The target is a resolvase/invertase-type recombinase catalytic domain-containing protein from Nocardia.

Target sequence: MTRPYMAPRPLGSSLPKAVGYLRLELSGSAWEREELALLELAGQHRYDLVKTLRIGPQVWEPVSRLLIVVRRMGAEAVVTPTLDHVGAPEEVQRVCHLIVGSPGLILPRLNSFGGGR

Starting minibinder: MSKKQRREARKILKRLYRKYRGNPKVQEIIEKLFKAGENLEEIERLMDELEPYIPNDRDIYYFGGV

Folding the sequences together gives this model.
Amino acid sequence: MTRPYMAPRPLGSSLPKAVGYLRLELSGSAWEREELALLELAGQHRYDLVKTLRIGPQVWEPVSRLLIVVRRMGAEAVVTPTLDHVGAPEEVQRVCHLIVGSPGLILPRLNSFGGGR
Amino acid sequence: MSKKQRREARKILKRLYRKYRGNPKVQEIIEKLFKAGENLEEIERLMDELEPYIPNDRDIYYFGGV
């Protein structure tokens, strides 16, 4: 059975992969709209948004779970609505880029030495 | 993991188990989730396996963030 509201993801994309990240206690009733906004954000930055992780307020170790998903998917970026969702951005940046919708930021992967070492 | 977080996670798994009694594959995956304890890698692997069988169930978004 297909997921009706997940159909727009491009199949067979050659773009690098991204994972979306939402803390539901921050999104509130807007989480579906924010999920769609993350799809748009990833596309704007030329990423294939392959999955969005939605984490409820009682879930433990949310960033650890995010990074497990990032590794499993082979993603090179995380997209999220605001920095408040992620908390300490350095945890994500040690693994991949972090793309923030508001304010519009790209926080590059730290272990790539900013791509210029 | 806090006592409250454990209780909430188990409540969600029990609800899913009852809801999908007619689907042996879903039941099998949920039984594995009960056994996974705090093994985050196993939990996320199993949630990924589960999602195609119950794609419209919002409980999975709350439990492990799929």

All structures and outcomes here are computed predictions, and none has been confirmed by experiment.

Q: What happens on changing the binder's leucine 40 to asparagine, in its third helix?

A: The edit is predicted to be deleterious, so the starting design remains the current lead. Leu40 rests against the target's Trp60, Glu61, Arg65 and Ile68, whereas with asparagine the binder cannot be placed reliably. A polar amide is probably a poor partner for the ring and carbon chains of this patch.

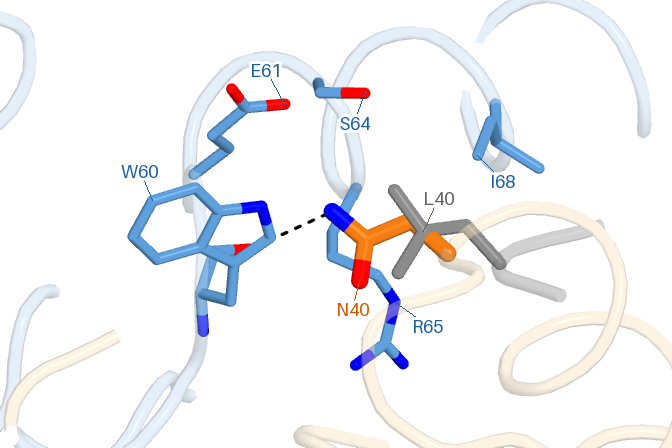
Leucine 40 to asparagine, with the old side chain gray, the new one orange and target residues, including Trp60, Arg65 and Ile68, blue. Dashes in these pictures mark polar contacts in a single prediction; the discussion ignores those that don't recur across predictions.

Q: What about glutamine 5 to methionine, in the binder's first helix?

A: The modelled interaction gets weaker, and the edit is dropped. Both side chains touch the target's Trp60, but only glutamine hydrogen-bonds to the backbone of target Gln58. That loss seems to outweigh a new hydrogen bond from binder Tyr61 to target Arg54.

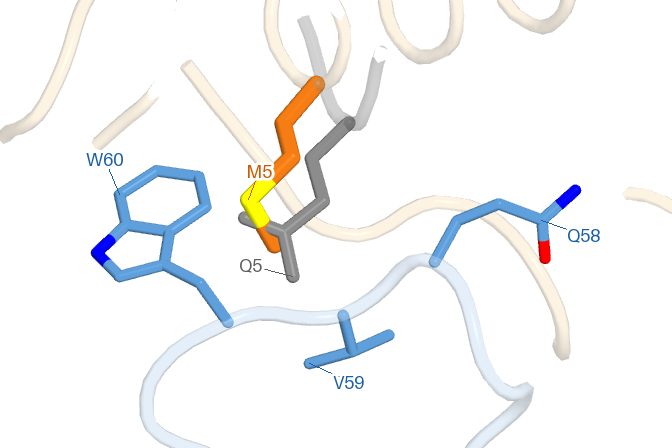
Glutamine 5 to methionine, beside target Gln58, Val59 and Trp60.

Q: How does glutamate 44 to leucine fare, in the binder's third helix?

A: It is predicted to boost binding greatly, and this variant becomes the current lead. Glutamate lies against the target's Arg65, Ile68 and Val69 and forms a salt bridge with that arginine. Leucine gives up the bridge but keeps the same neighbours, which suggests that this largely nonpolar spot values a hydrophobic partner above a charged one.

Elsewhere, binder Tyr61 and the backbone of binder Val66 gain hydrogen bonds to target Arg54, and the backbone of binder Gly64 bonds to target Arg65. The salt bridge between binder Arg58 and target Glu32 disappears.

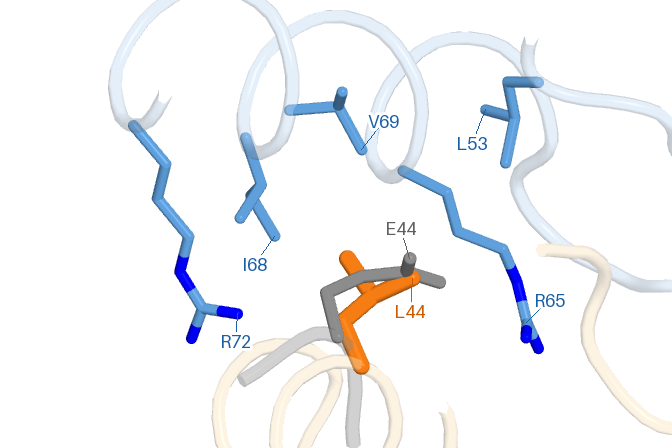
Glutamate 44 to leucine, among target residues including Arg65, Ile68 and Val69.

Q: What follows from glycine 64 to serine, in the loop that ends the binder?

A: The modelled interaction gets stronger, and the edit joins Leu44 in the current lead. Serine keeps glycine's backbone hydrogen bond to target Arg65, and its hydroxyl adds a bond to the backbone of target Trp60, plausibly anchoring the loop. Binder Tyr62 also comes to touch target Leu24. In exchange, binder Gln5 and Ile43 lose contact with target Trp60, and binder Val66 loses its bond to target Arg54.

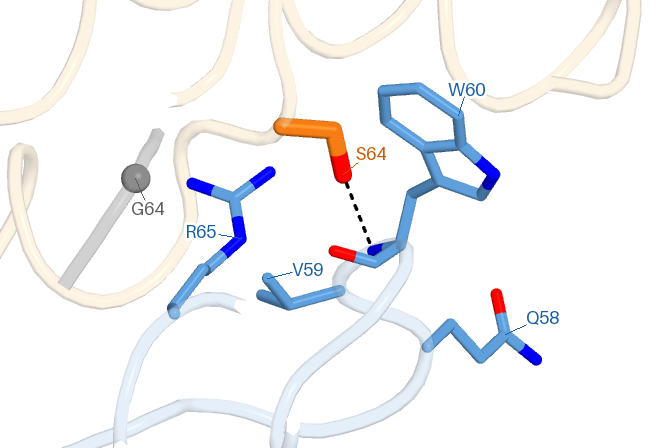
Glycine 64 to serine near target Gln58, Val59, Trp60 and Arg65, with the old binder laid onto the new pose.

Q: What is the effect of arginine 45 to lysine, in the binder's third helix?

A: It is predicted to diminish binding, so arginine stays. Binder Arg45 sits close to the like charge of target Arg72, while lysine only grazes that residue. Easing a repulsion would ordinarily help, so the contacts do not explain this result.

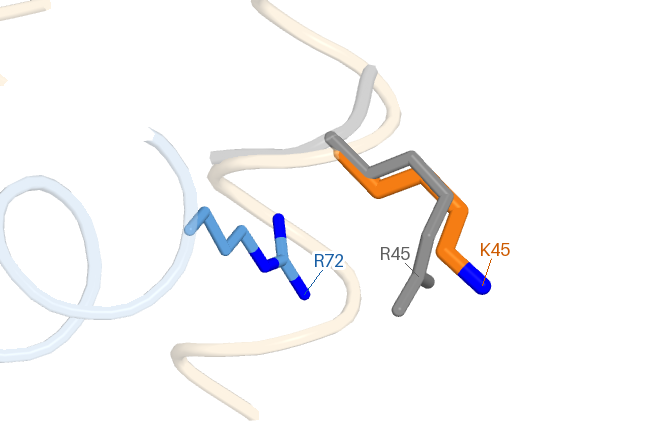
Arginine 45 to lysine, beside target Arg72.

Q: How does the binder respond to leucine 40 to isoleucine?

A: The modelled interaction gets much weaker, and leucine is retained. In the current lead, Leu40 touches the target's Trp60, Arg65 and Ile68, and isoleucine reaches these as well as Glu61. Binder Gln5, Glu8 and Tyr61 also gain contacts.

However, binder Glu41 loses its salt bridge to target Arg72, and binder Ser64 its hydrogen bond to the backbone of target Trp60. Isoleucine branches closer to the backbone than leucine, and that shape may seat the helix differently at the expense of these polar links.

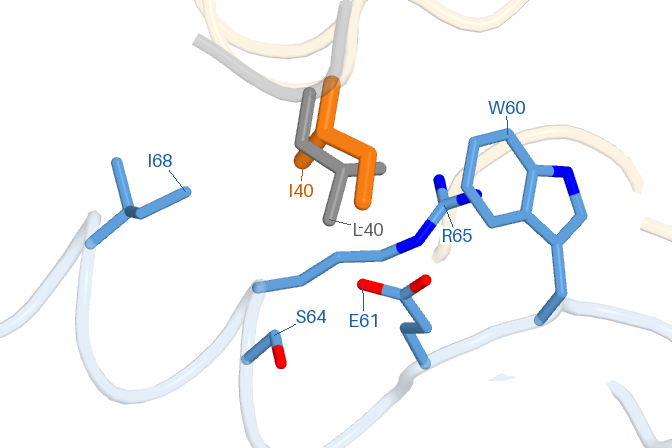
Leucine 40 to isoleucine, with target Trp60, Glu61, Ser64, Arg65 and Ile68.

Q: What does isoleucine 43 to aspartate do, in the binder's third helix?

A: It is predicted to be strongly deleterious and is not kept. Ile43 only brushes target Arg65, yet the aspartate variant has no dependable placement on the target. The isoleucine may support nonpolar packing beside the interface, where a charge would be costly.

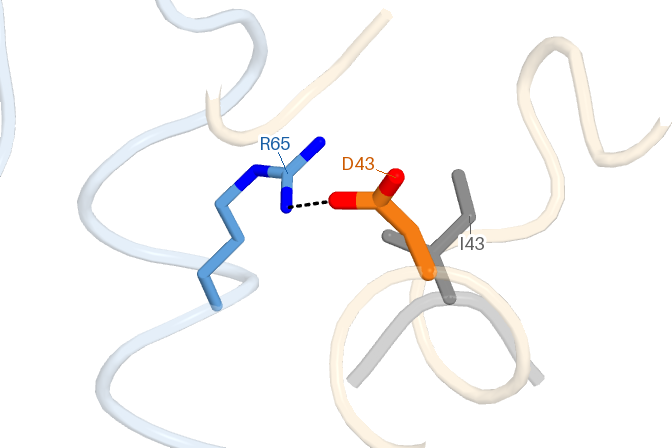
Isoleucine 43 to aspartate, beside target Arg65.

Q: What comes of phenylalanine 63 to methionine, in the binder's terminal loop?

A: The edit is predicted to diminish binding, and the current lead stands. Either residue hydrogen-bonds to target Arg65 through its backbone. Next door, binder Ser64 now bonds to that arginine through its side chain instead of its backbone, and binder Gln5 regains contact with target Trp60. The ring may help shape the loop, though the contacts give no clear cause.

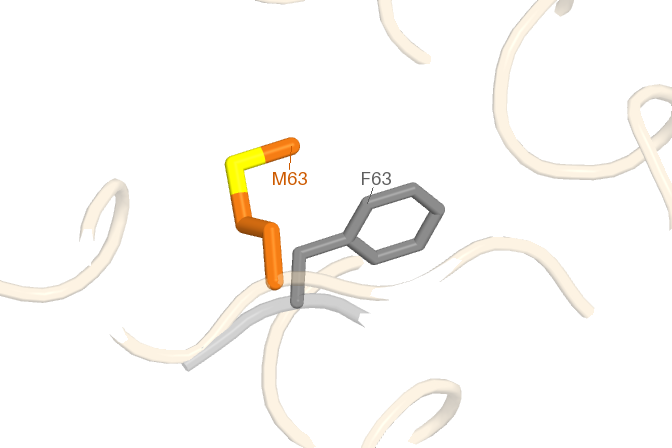
Phenylalanine 63 to methionine, with no target residue close enough to be drawn.

Q: How does tyrosine 53 to leucine fare, in the binder's third helix?

A: It is predicted to be beneficial, and the current lead now carries Leu44, Leu53 and Ser64. Neither residue at position 53 has a steady contact with the target, although binder Gln5 settles back against target Trp60. The effect is presumably indirect, perhaps arising from how the binder's own helices fit together.

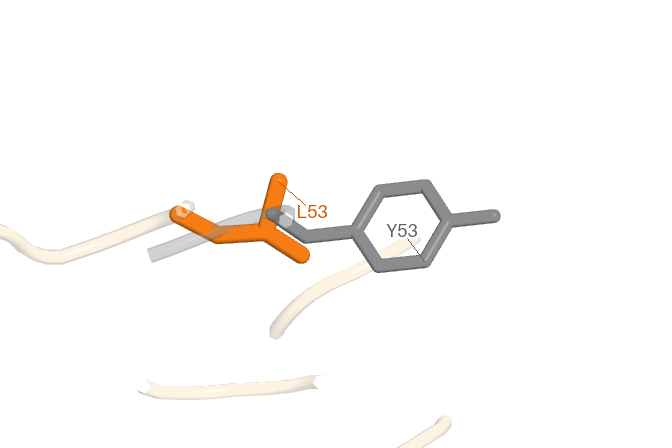
Tyrosine 53 to leucine, with no target residue near enough to show.

Q: What about lysine 14 to arginine, in the binder's first helix?

A: The edit is predicted to be neutral and is not carried forward. Neither side chain engages the target consistently, and both are positively charged, so the interface has little apparent reason to change.

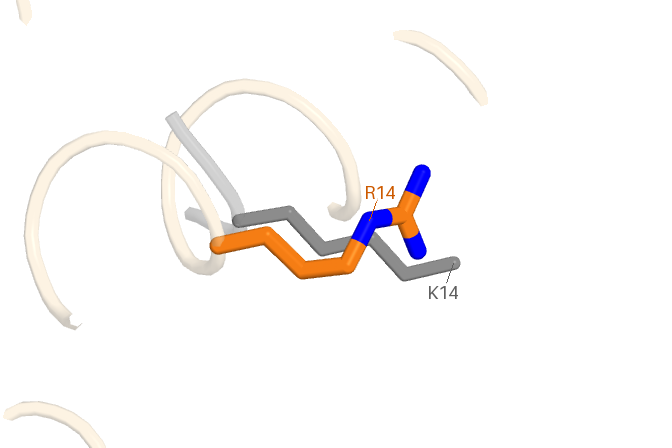
Lysine 14 to arginine, with no target residue within drawing range.

Q: What happens on changing the binder's isoleucine 43 to serine?

A: The modelled interaction gets far weaker, so isoleucine stays. Its light touch on target Arg65 gives way to a complex whose arrangement is uncertain. Since uncharged serine fares like aspartate, charge alone cannot account for both results, and the loss of hydrophobic bulk is the likelier common cause.

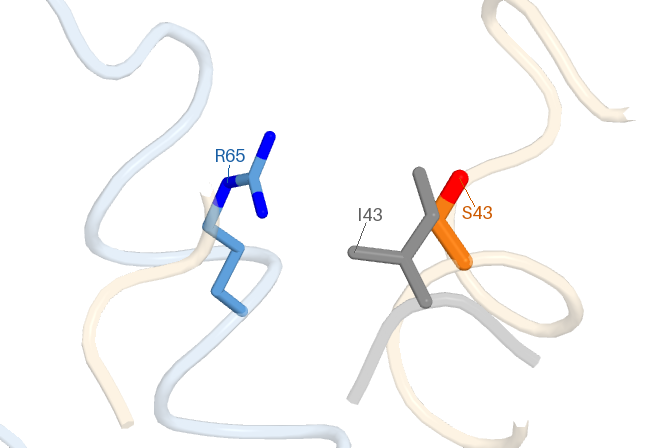
Isoleucine 43 to serine, beside target Arg65.

Q: What is the effect of methionine 1 to glutamate, at the binder's amino terminus?

A: It is predicted to diminish binding sharply and is discarded. Methionine leans on target Trp60, while glutamate finds no lasting partner, and the backbone hydrogen bond from binder Phe63 to target Arg65 also goes. A flexible, sulfur-containing side chain probably suits the indole ring better than a carboxylate that prefers water.

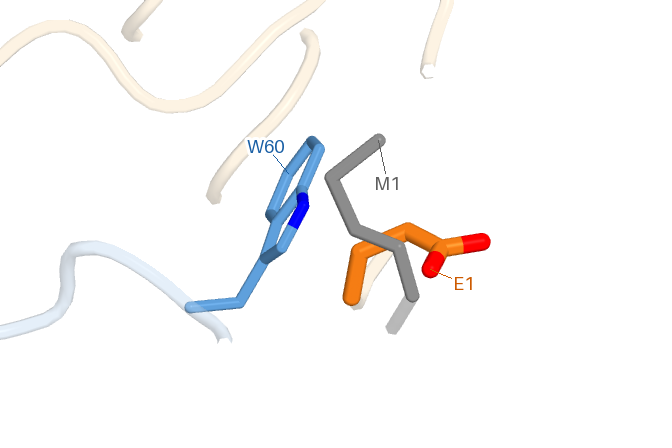
Methionine 1 to glutamate, beside target Trp60.

Q: How does the binder respond to glutamine 5 to phenylalanine?

A: The edit is predicted to be highly deleterious, and glutamine remains. The ring touches target Gln58 and Trp60 but cannot reproduce glutamine's hydrogen bond to the Gln58 backbone. Binder Phe63 also loses its bond to target Arg65. Methionine and phenylalanine both preserve contact with the tryptophan, so the hydrogen bond appears to be what sets glutamine apart.

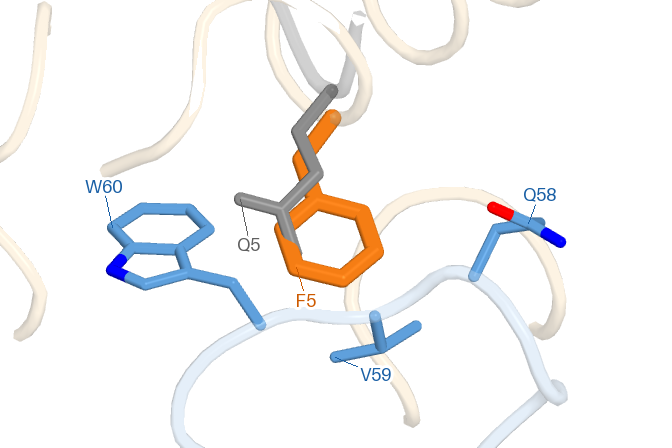
Glutamine 5 to phenylalanine, with target Gln58, Val59 and Trp60.

Q: What follows from changing the binder's leucine 44 to glutamate?

A: The modelled interaction gets much weaker, and the current lead keeps leucine. This reversal restores the salt bridge to target Arg65, preserves contact with target Arg65, Ile68 and Val69, and separates binder Arg45 from the like charge of target Arg72. Even so, these apparent gains probably fail to repay the cost of stripping water from a carboxylate on a nonpolar surface.

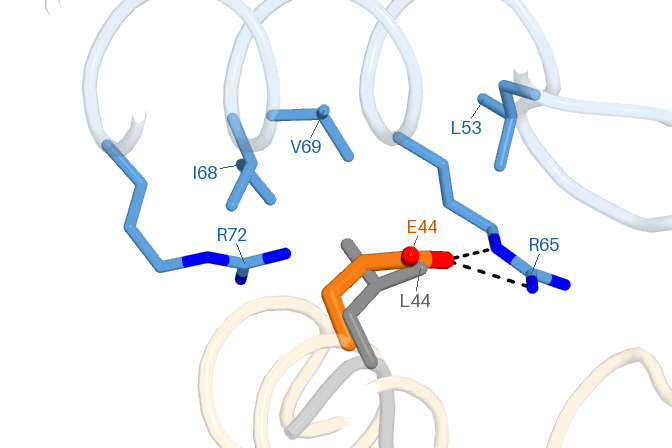
Leucine 44 to glutamate, among target residues including Arg65, Ile68, Val69 and Arg72.

Q: What does serine 64 to isoleucine do in the binder's terminal loop?

A: It is predicted to diminish binding greatly, so serine is kept. Isoleucine retains the backbone hydrogen bond to target Arg65, but neither touches target Trp60 nor bonds to its backbone as serine does. Binder Gln5 and Phe63 lose their hydrogen bonds too, and binder Tyr62 parts from target Gly56. Taken with glycine, this suggests that the site favors a small side chain able to hydrogen-bond.

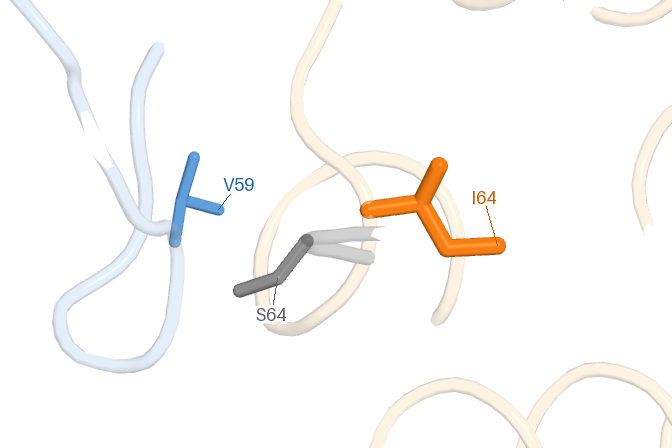
Serine 64 to isoleucine near target Val59, with the old binder laid onto the new pose.

Q: What comes of tyrosine 61 to glutamate, in the binder's fourth helix?

A: The edit is predicted to be strongly deleterious and is set aside. Tyrosine lies against target Leu24 and Arg54, and its backbone hydrogen-bonds to that of target Gly56. Glutamate trades all this for a salt bridge with Arg54, and the binder shifts on the target.

Binder Leu40 and Ile43 pick up contacts, but binder Gln5 and Glu41 lose hydrogen bonds to target Gln58 and Arg72, respectively, and binder Glu38 leaves target Trp60. The broad ring seems to position the binder in a way that a charge pair does not.

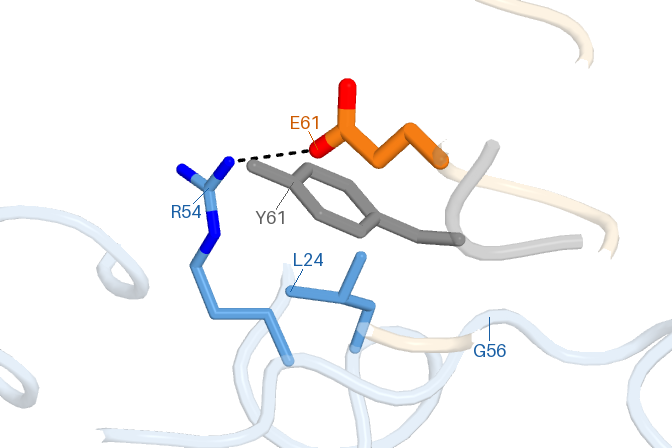
Tyrosine 61 to glutamate, with target Leu24, Arg54 and Gly56.

Q: How does the binder fare with leucine 44 to tryptophan?

A: The modelled interaction gets far weaker, leaving the current lead unchanged. Leucine fits against target Arg65, Ile68 and Val69, whereas the tryptophan variant yields no trustworthy binding arrangement. Hydrophobicity alone appears insufficient here, and the indole is probably too large for the space.

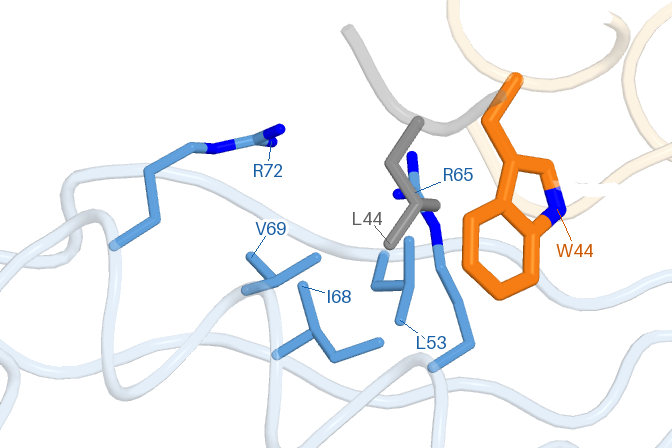
Leucine 44 to tryptophan, among target residues including Arg65, Ile68 and Val69.

Q: What happens on changing the binder's leucine 40 to alanine?

A: The edit is predicted to be severely deleterious, and leucine stays. Leu40 spans target Trp60, Glu61, Arg65 and Ile68, but with alanine the binder's position becomes uncertain. A methyl group probably cannot fill this site. Together with asparagine and isoleucine, it points to a need for leucine's combination of nonpolar character, shape and reach.

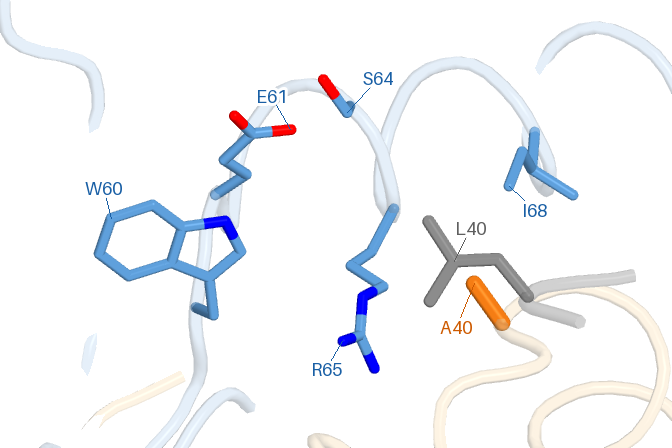
Leucine 40 to alanine, with target Trp60, Glu61, Ser64, Arg65 and Ile68.

The best design overall combines glutamate 44 to leucine, tyrosine 53 to leucine and glycine 64 to serine. Its modelled interaction is far stronger than that of the starting design, and its interface is predicted with confidence.

Final sequence: MSKKQRREARKILKRLYRKYRGNPKVQEIIEKLFKAGENLEEILRLMDELEPLIPNDRDIYYFSGV

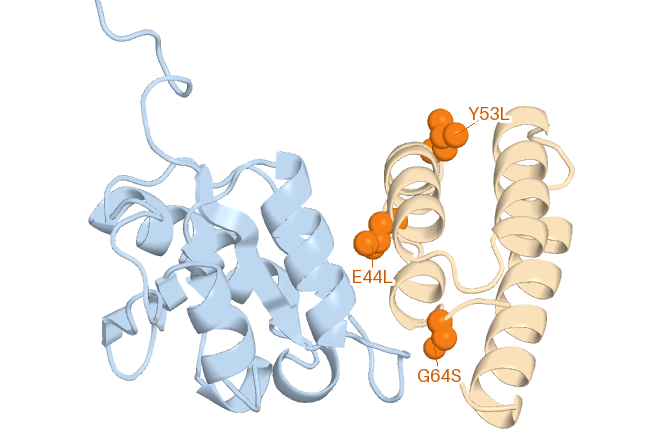
The whole final complex, with the target pale blue, the binder pale orange and the side chains that differ from the start as orange spheres.

The predictions favor a binder that presents leucines at positions 40 and 44 to the target surface formed by Trp60, Arg65, Ile68 and Val69, supported by a hydrophobic Ile43. Around target Trp60, they favor the binder's Met1 for nonpolar contact, and its Gln5 and small Ser64 for hydrogen bonds to the target's loop backbone. Binder Tyr61 supplies an aromatic surface for target Leu24 and Arg54, while binder Phe63, Leu53 and Arg45 are preferred for less evident reasons. The binder's acidic Glu41, Asp48 and Glu51 form modelled salt bridges with basic target residues, though no variant tests their worth.

The predictions argue against making binder position 40 smaller, polar or differently branched, placing a polar residue at 43, putting glutamate at 1, 44 or 61, adding bulk at 44 or 64, or removing the hydrogen-bonding groups at 5 and 64. At the nonpolar sites tested on this target, they favor a well-fitted side chain over an added salt bridge.